User: The target is the peanut seed protein conglutin: MRRERGRQGDSSSCERQVDRVNLKPCEQHIMQRIMGEQEQYDSYDIRSTRSSDQQQRCCDELNEMENTQRCMCEALQQIMENQCDRLQDRQMVQQFKRELMNLPQQCNFRAPQRCDLDVSGGRC
The starting design is a 73-residue minibinder: NRMFRMMMRMMFRMFMIMMRQILKHMRRMLQRSGLMSEEEIREFLRRFREEQFSAHMNFLDAIEEEYKRRHSQ

Here is the predicted structure of the unmutated complex.
Amino acid sequence: MRRERGRQGDSSSCERQVDRVNLKPCEQHIMQRIMGEQEQYDSYDIRSTRSSDQQQRCCDELNEMENTQRCMCEALQQIMENQCDRLQDRQMVQQFKRELMNLPQQCNFRAPQRCDLDVSGGRC
Amino acid sequence: NRMFRMMMRMMFRMFMIMMRQILKHMRRMLQRSGLMSEEEIREFLRRFREEQFSAHMNFLDAIEEEYKRRHSQ
């Protein structure tokens, strides 16, 4: 029988850590950013889109995880899953993924090394 | 469920379409009023869009939570 140290103690699984934080501010932040980009071709109100109150709230929620850096990819995957059915086309999906990969740096975390955001069976 | 997901996508699509029209008309009205500078109008519309967008996403989340609650078994 092989035993792994760290059992029953210091860290819950990333799935549980992500499940305990409120990802809604992150979802709203990313969606609002890509909506602003979609309107750029005809938009005149891209002022202050680089930072928002939702961005700070998102970063605060991610920081509440026990091990944010270790679980960052799983958090990003969950954000993608939660919004997947609201993305209207492949262009929006690509935009959402790009903004999602920028999110860790916006919150002063390291970007996860390899993070697969193709979720929901490839629908996204 | 496939029908539920299609409904959620449609509701979000309709919101996006309606919001563009609402912002367009509000901008024209505010510009015609002469009460605000162009910069003030832009900031007002930006804040209004952000607030309405957040409210709509909260509404969709509530619908999803209720659907899951009714179909948790």
């Amino acid at each position: 029988m092989r035993r792994e140290r760290g059992r029953q103690g210091d860290s819950s699984s990333c799935e549980r850590q992500v499940d305990r934080v409120n990802l809604k501010p992150c979802e709203q932040h990313i969606m609002q950013r890509i909506m602003g980009e979609q309107e750029q071709y005809d938009s005149y109100d891209i002022r202050s889109t680089r930072s928002s109150d939702q961005q700070q709230r998102c970063c605060d929620e991610l920081n509440e995880m026990e091990n944010t850096q270790r679980c960052m990819c799983e958090a990003l995957q969950q954000i993608m899953e939660n919004q997947c059915d609201r993305l209207q086309d492949r262009q929006m999906v690509q935009q959402f993924k790009r903004e999602l990969m920028n999110l860790p740096q916006q919150c002063n975390f390291r970007a996860p090394q390899r993070c697969d955001l193709d979720v929901s069976g490839g629908r996204c | 469920n496939r029908m539920f997901r299609m409904m959620m996508r449609m509701m979000f699509r309709m919101f996006m379409i309606m919001m563009r029209q609402i912002l367009k008309h509000m901008r024209r009205m505010l510009q015609r009023s002469g009460l605000m500078s162009e910069e003030e109008i832009r900031e007002f519309l930006r804040r209004f869009r952000e607030e309405q967008f957040s409210a709509h996403m909260n509404f969709l989340d509530a619908i999803e939570e209720e659907y899951k609650r009714r179909h948790s078994q």
Where do they meet?

Model: Two binder helices lie across the target's helical stretch from Lys24 to Glu39, the loop around Tyr44, and a patch spanning Asp85 to Gln88. All structures and binding outcomes here are computed, not measured.

User: Each step starts from the current lead, the best design so far. What does R46K do in the second helix, where binder Arg46 rests against target Ser48?

Model: Predicted affinity falls. The lysine hydrogen-bonds to target Tyr44 and touches Ile46, but the binder shifts and its Asn58 loses a hydrogen bond to target Gln28. The charge is preserved, so the rearrangement may be the cost.

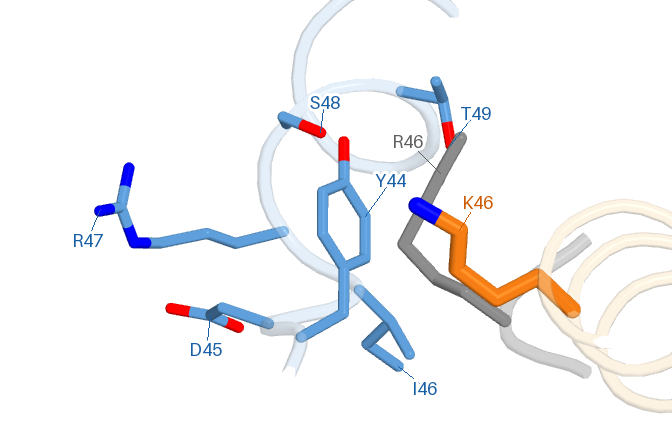
R46K near target Tyr44, Ile46 and Ser48, with the old side chain gray, the new one orange and target residues blue. Here and below, any dashes link polar atoms that lie close in one sampled model; a bond that most other predictions lack is treated as absent in the text.

User: Binder Ser54, on the same helix, hydrogen-bonds to target Gln28. What about S54N?

Model: Predicted binding is about the same, so serine stays. Asparagine touches target Gln28 and Gln54 and bonds to Gln32, probably an even trade of hydrogen bonds.

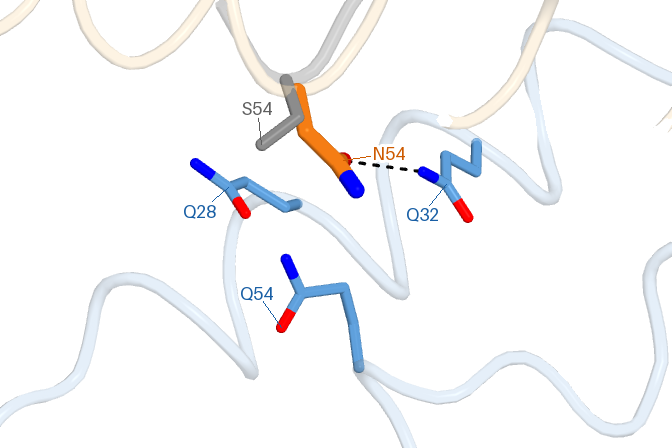
S54N with target Gln28, Gln32 and Gln54.

User: And R42Y, where binder Arg42 lies against target Tyr44?

Model: It underperforms in silico. Tyrosine hydrogen-bonds to the target backbone at Ile46, Arg47 and Ser48, but binder Arg5 loses its salt bridge to target Asp85, and binder Arg46 leaves target Ser48. Losses elsewhere may outweigh the local gains.

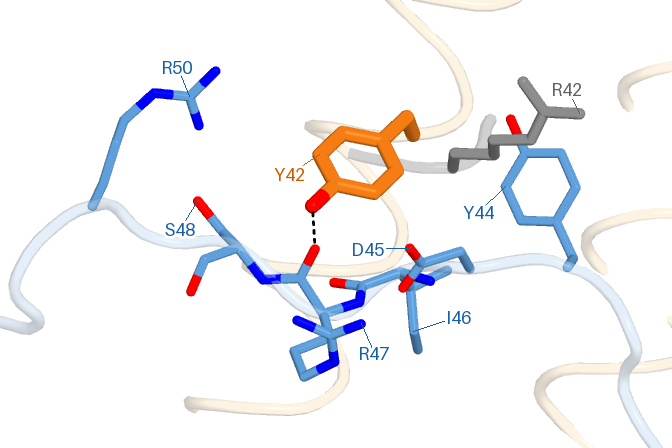
R42Y beside the target loop from Tyr44 to Arg50.

User: What happens with N58L, given binder Asn58's hydrogen bond to target Gln28?

Model: The modelled interaction gets weaker. Leucine only grazes target Lys24 and Gln28. Its side chain cannot hydrogen-bond, which likely makes it a poor match for this polar patch.

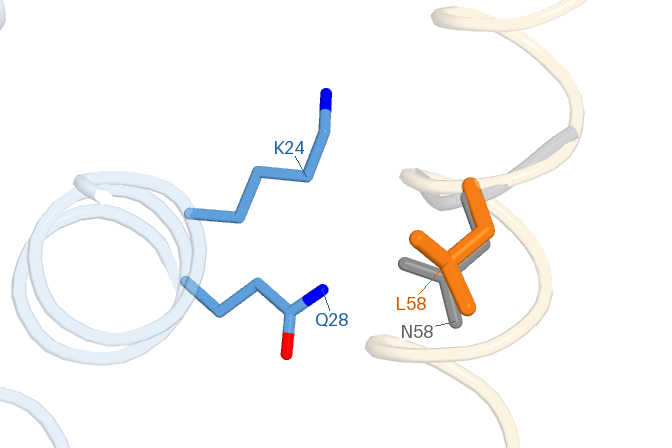
N58L with target Lys24 and Gln28.

User: How about R13T, R20G and S54T together? In the first helix, Arg13 brushes target Gln88 and Arg20 brushes target Gln38, Glu39 and Tyr41, while binder Ser54 bonds to target Gln28.

Model: The combination scores below the current lead. Thr13 contacts target Gln88, Gly20 hardly reaches target Glu39, and Thr54 bonds to target Gln54 instead of Gln28. Glycine may also loosen the helix, but no single mutation can be blamed.

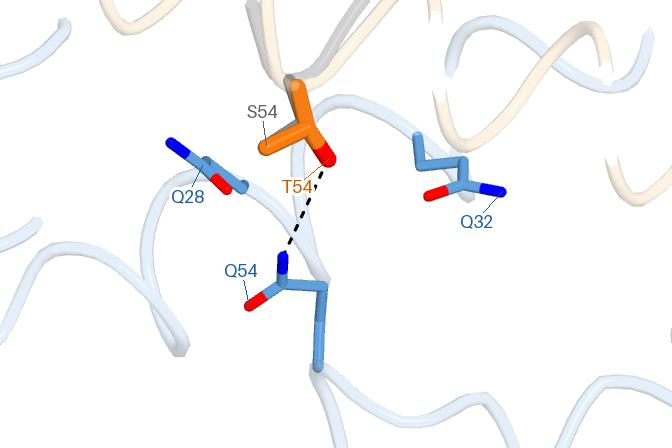
S54T with target Gln28, Gln32 and Gln54.

User: What of R9K, E39Q and D61Y? Binder Arg9 touches target Gln88, and binder Glu39 has no steady partner. Binder Asp61 salt-bridges target Arg86, touches Lys24 and sits near the like-charged Glu27.

Model: Predicted binding is weaker. Lys9 adds a backbone hydrogen bond with target Gln88, and binder Gln39 stays unengaged. Tyr61 bonds to target Glu27 but gives up the Arg86 salt bridge, a plausible cost that this step does not isolate.

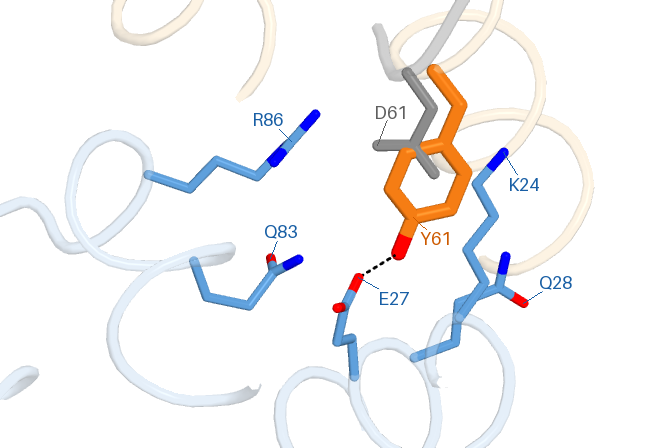
D61Y among target Lys24, Glu27, Gln28 and Arg86.

User: Phe12, in the binder's first helix, sits against target Met31. How does F12M fare?

Model: Predicted affinity rises, and this becomes the current lead. Met12 meets target Met35 instead. A flexible hydrophobic chain may fit this methionine patch more easily than a rigid ring.

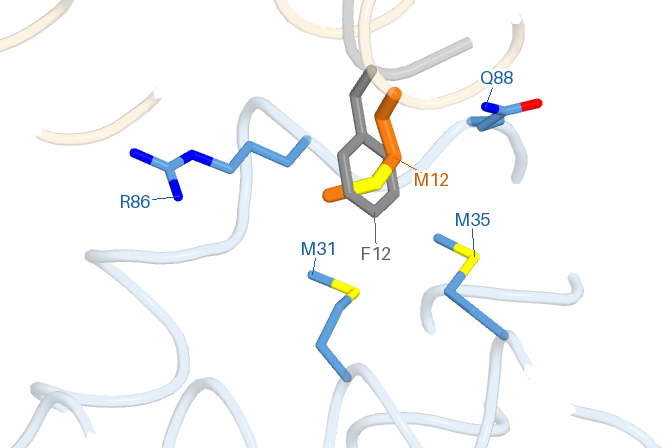
F12M with target Met31, Met35, Arg86 and Gln88.

User: In this lead, binder Arg46 only skims target Ser52. What does R46K do here?

Model: The modelled interaction holds level, so arginine stays. Lysine just grazes target Arg50. With neither side chain much engaged, the swap may matter less than in the starting design, where the binder shifts.

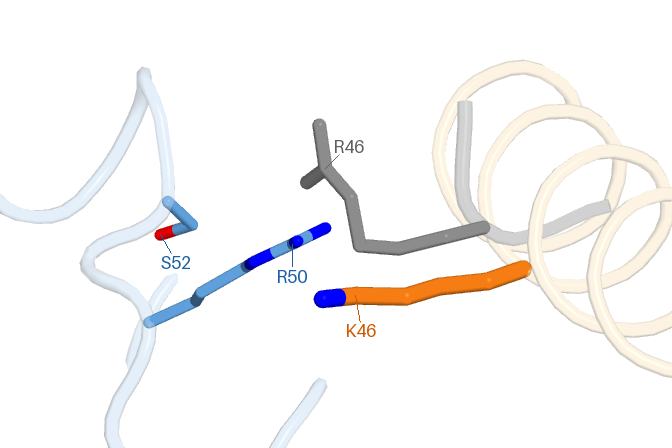
R46K near target Arg50 and Ser52.

User: And S54N, now that binder Ser54 hydrogen-bonds to both target Gln28 and Gln54?

Model: It scores alongside the current lead and is not kept. Asparagine touches both glutamines without those bonds. A new salt bridge from binder Arg47 to target Asp53 may compensate.

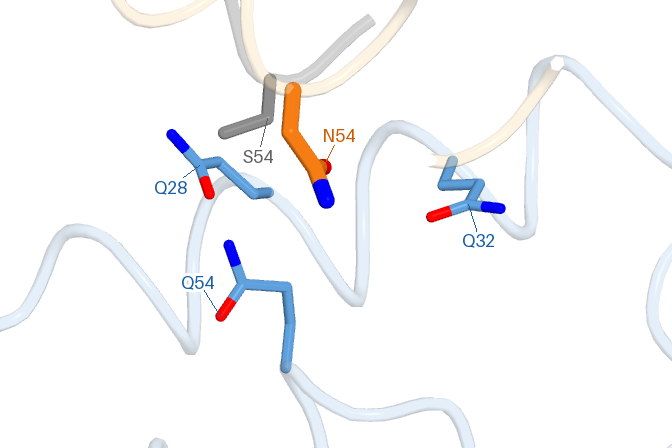
S54N beside target Gln28, Gln32 and Gln54.

User: What about M8Q, Q21H and E50N? Binder Met8 brushes target Asp85 and Arg86, and binder Gln21 has no steady contact. Binder Glu50 touches target Gln32, bonds to the Gln54 backbone and lies near Asp53.

Model: This set outperforms the current lead in silico, so all three join F12M. Gln8 hydrogen-bonds to target Arg86, while binder His21 remains unengaged. Asn50 loses the backbone bond but still touches target Gln32, with no negative charge facing Asp53. The new bond and reduced repulsion could both help, though their shares are unknown.

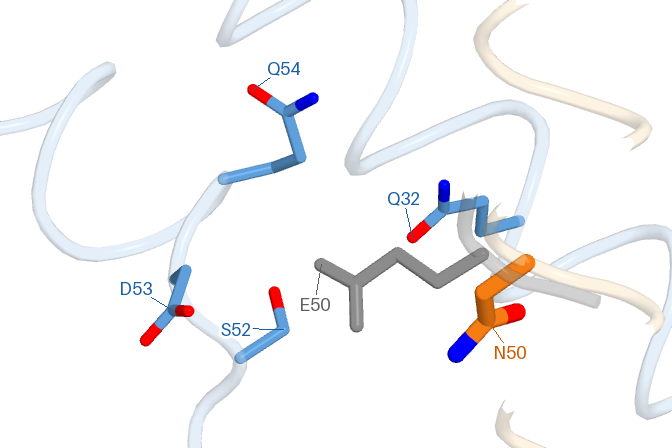
E50N with target Gln32, Asp53 and Gln54.

User: How do R27Q, M57Q and L60Y fare? Binder Arg27 contacts target Tyr44, binder Met57 contacts target Gln28, and binder Leu60 lies against target Arg86, with a backbone hydrogen bond.

Model: Predicted affinity falls sharply, and the lead stands. The binder cannot be placed reliably, so there are no new contacts to interpret. Making position 57 polar or position 60 bulkier might disrupt packing, but that is conjecture.

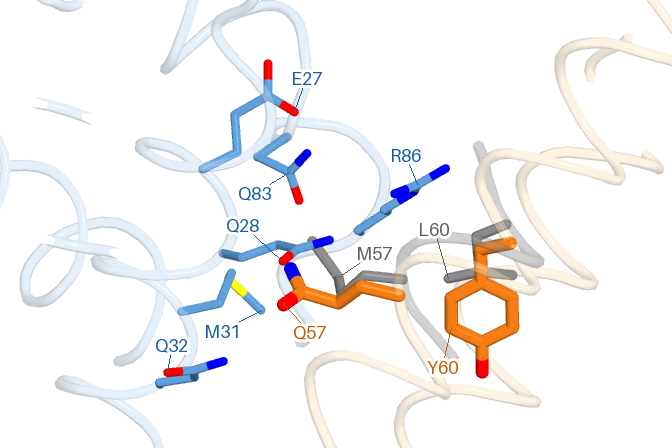
M57Q and L60Y with target Gln28, Met31 and Arg86.

User: In the current lead, binder Ser54 bonds only to target Gln28. What does S54N do in this setting?

Model: It scores slightly below the lead. Asparagine touches target Gln28 and bonds to Gln32, while binder Glu65 loses its salt bridge to target Lys24. Across these backgrounds, the larger side chain seems to offer no advantage.

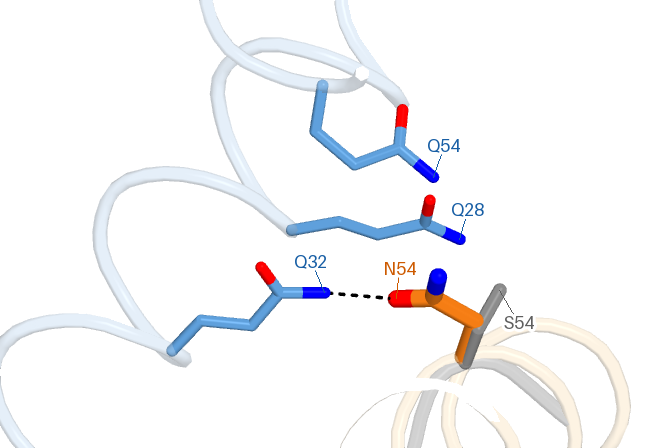
S54N facing target Gln28, Gln32 and Gln54.

User: And R9N, R20A and R46I? Binder Arg9 makes backbone-mediated hydrogen bonds with target Asp85, Leu87 and Gln88. Binder Arg20 salt-bridges target Asp42, and binder Arg46 touches target Ser48.

Model: The modelled interaction gets weaker. Asn9 keeps similar bonds, Ala20 touches target Tyr41, and the new isoleucine meets target Ile46. The Asp42 bridge disappears, as does one from binder Arg49 to target Glu39, so lost charge pairing may explain the combined effect.

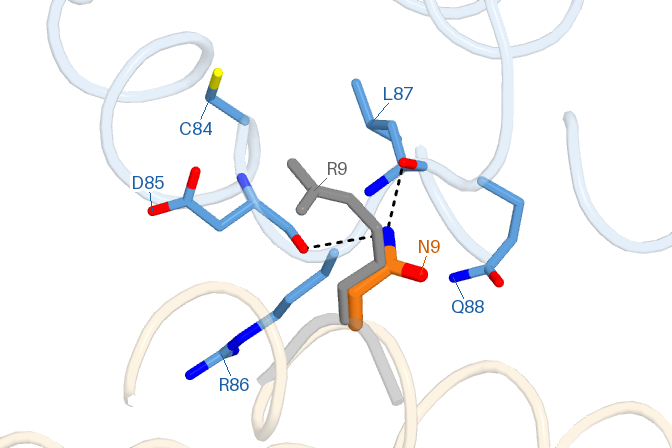
R9N beside target Asp85, Leu87 and Gln88.

User: Phe53, in the binder's second helix, presses against target Met31, Gln32 and Met35. What comes of F53L?

Model: Predicted binding is far stronger, making this the current lead. Leucine touches the same residues, so its contacts alone do not explain the gain. Binder Phe15 and Arg49 now reach target Met35, and Arg49 bonds to the target's Gln32 backbone. Perhaps the smaller hydrophobic side chain lets its neighbours settle closer.

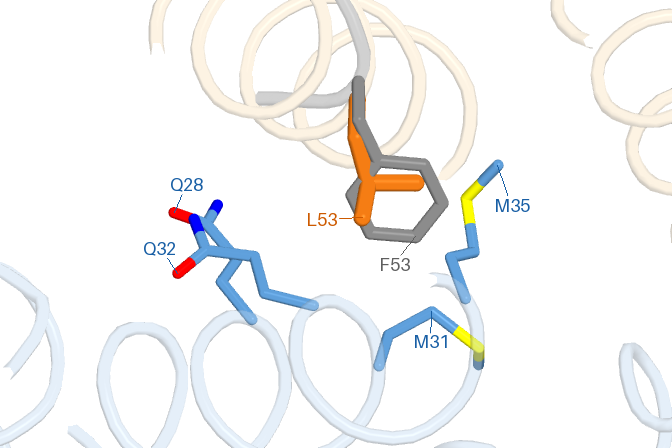
F53L with target Met31, Gln32 and Met35.

User: Binder Glu64 forms a salt bridge with target Arg86. What does E64Q do?

Model: Predicted affinity is essentially unchanged, and glutamate stays. Glutamine scarcely reaches target Arg86. The bridge appears dispensable, possibly because binder Asp61 also pairs with that arginine.

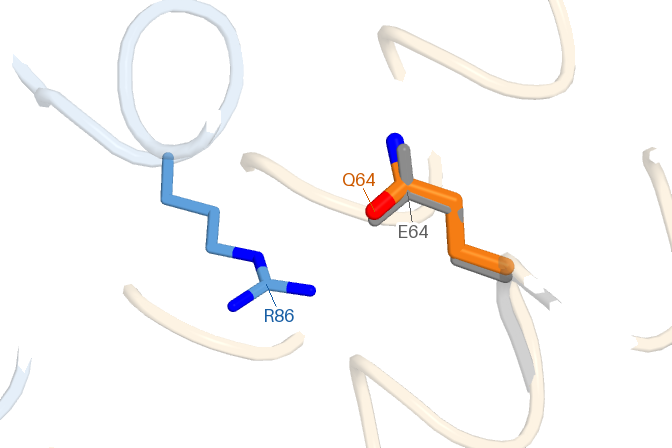
E64Q beside target Arg86.

User: Which design ranks highest overall?

Model: The one carrying M8Q, F12M, Q21H, E50N and F53L scores far above the start, with a confidently predicted interface. Its sequence is: NRMFRMMQRMMMRMFMIMMRHILKHMRRMLQRSGLMSEEEIREFLRRFRNEQLSAHMNFLDAIEEEYKRRHSQ

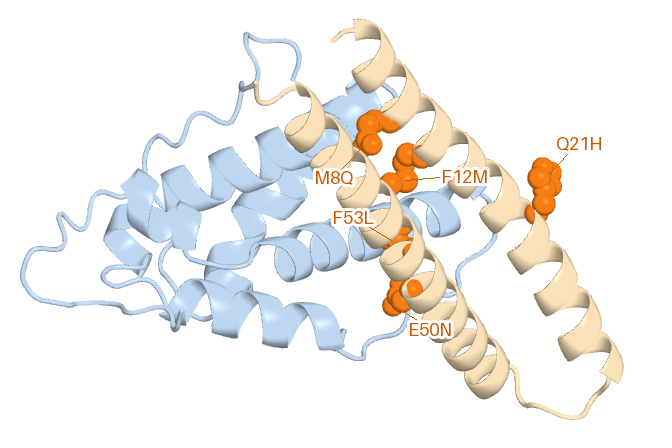
The final complex, with the target pale blue, the binder pale orange and side chains that differ from the start as orange spheres.

User: What does this target want from a binder?

Model: The predictions favor nonaromatic hydrophobic side chains at binder positions 53 and 12, around target Met31 and Met35. Leu53 has the strongest support, followed by Met12, each tested alone against phenylalanine.

Around that patch, they favor polar partners: Ser54 and Asn58 for target Gln28 and, on evidence from a combined step, neutral Gln8 and Asn50 for target Arg86 and Gln32. The best model also holds salt bridges from binder Arg20, Arg49, Asp61 and Glu65 to target Asp42, Glu39, Arg86 and Lys24, respectively, although none is tested alone. The charge at binder position 64 looks optional.

The predictions argue against leucine at binder position 58 and tyrosine at 42, and give no reason to put lysine at 46. Binder Arg27, Met57 and Leu60 are safest retained, since replacing them together sharply weakens predicted binding. Extra local contacts can come with losses elsewhere, so each mutation is best judged across the whole interface.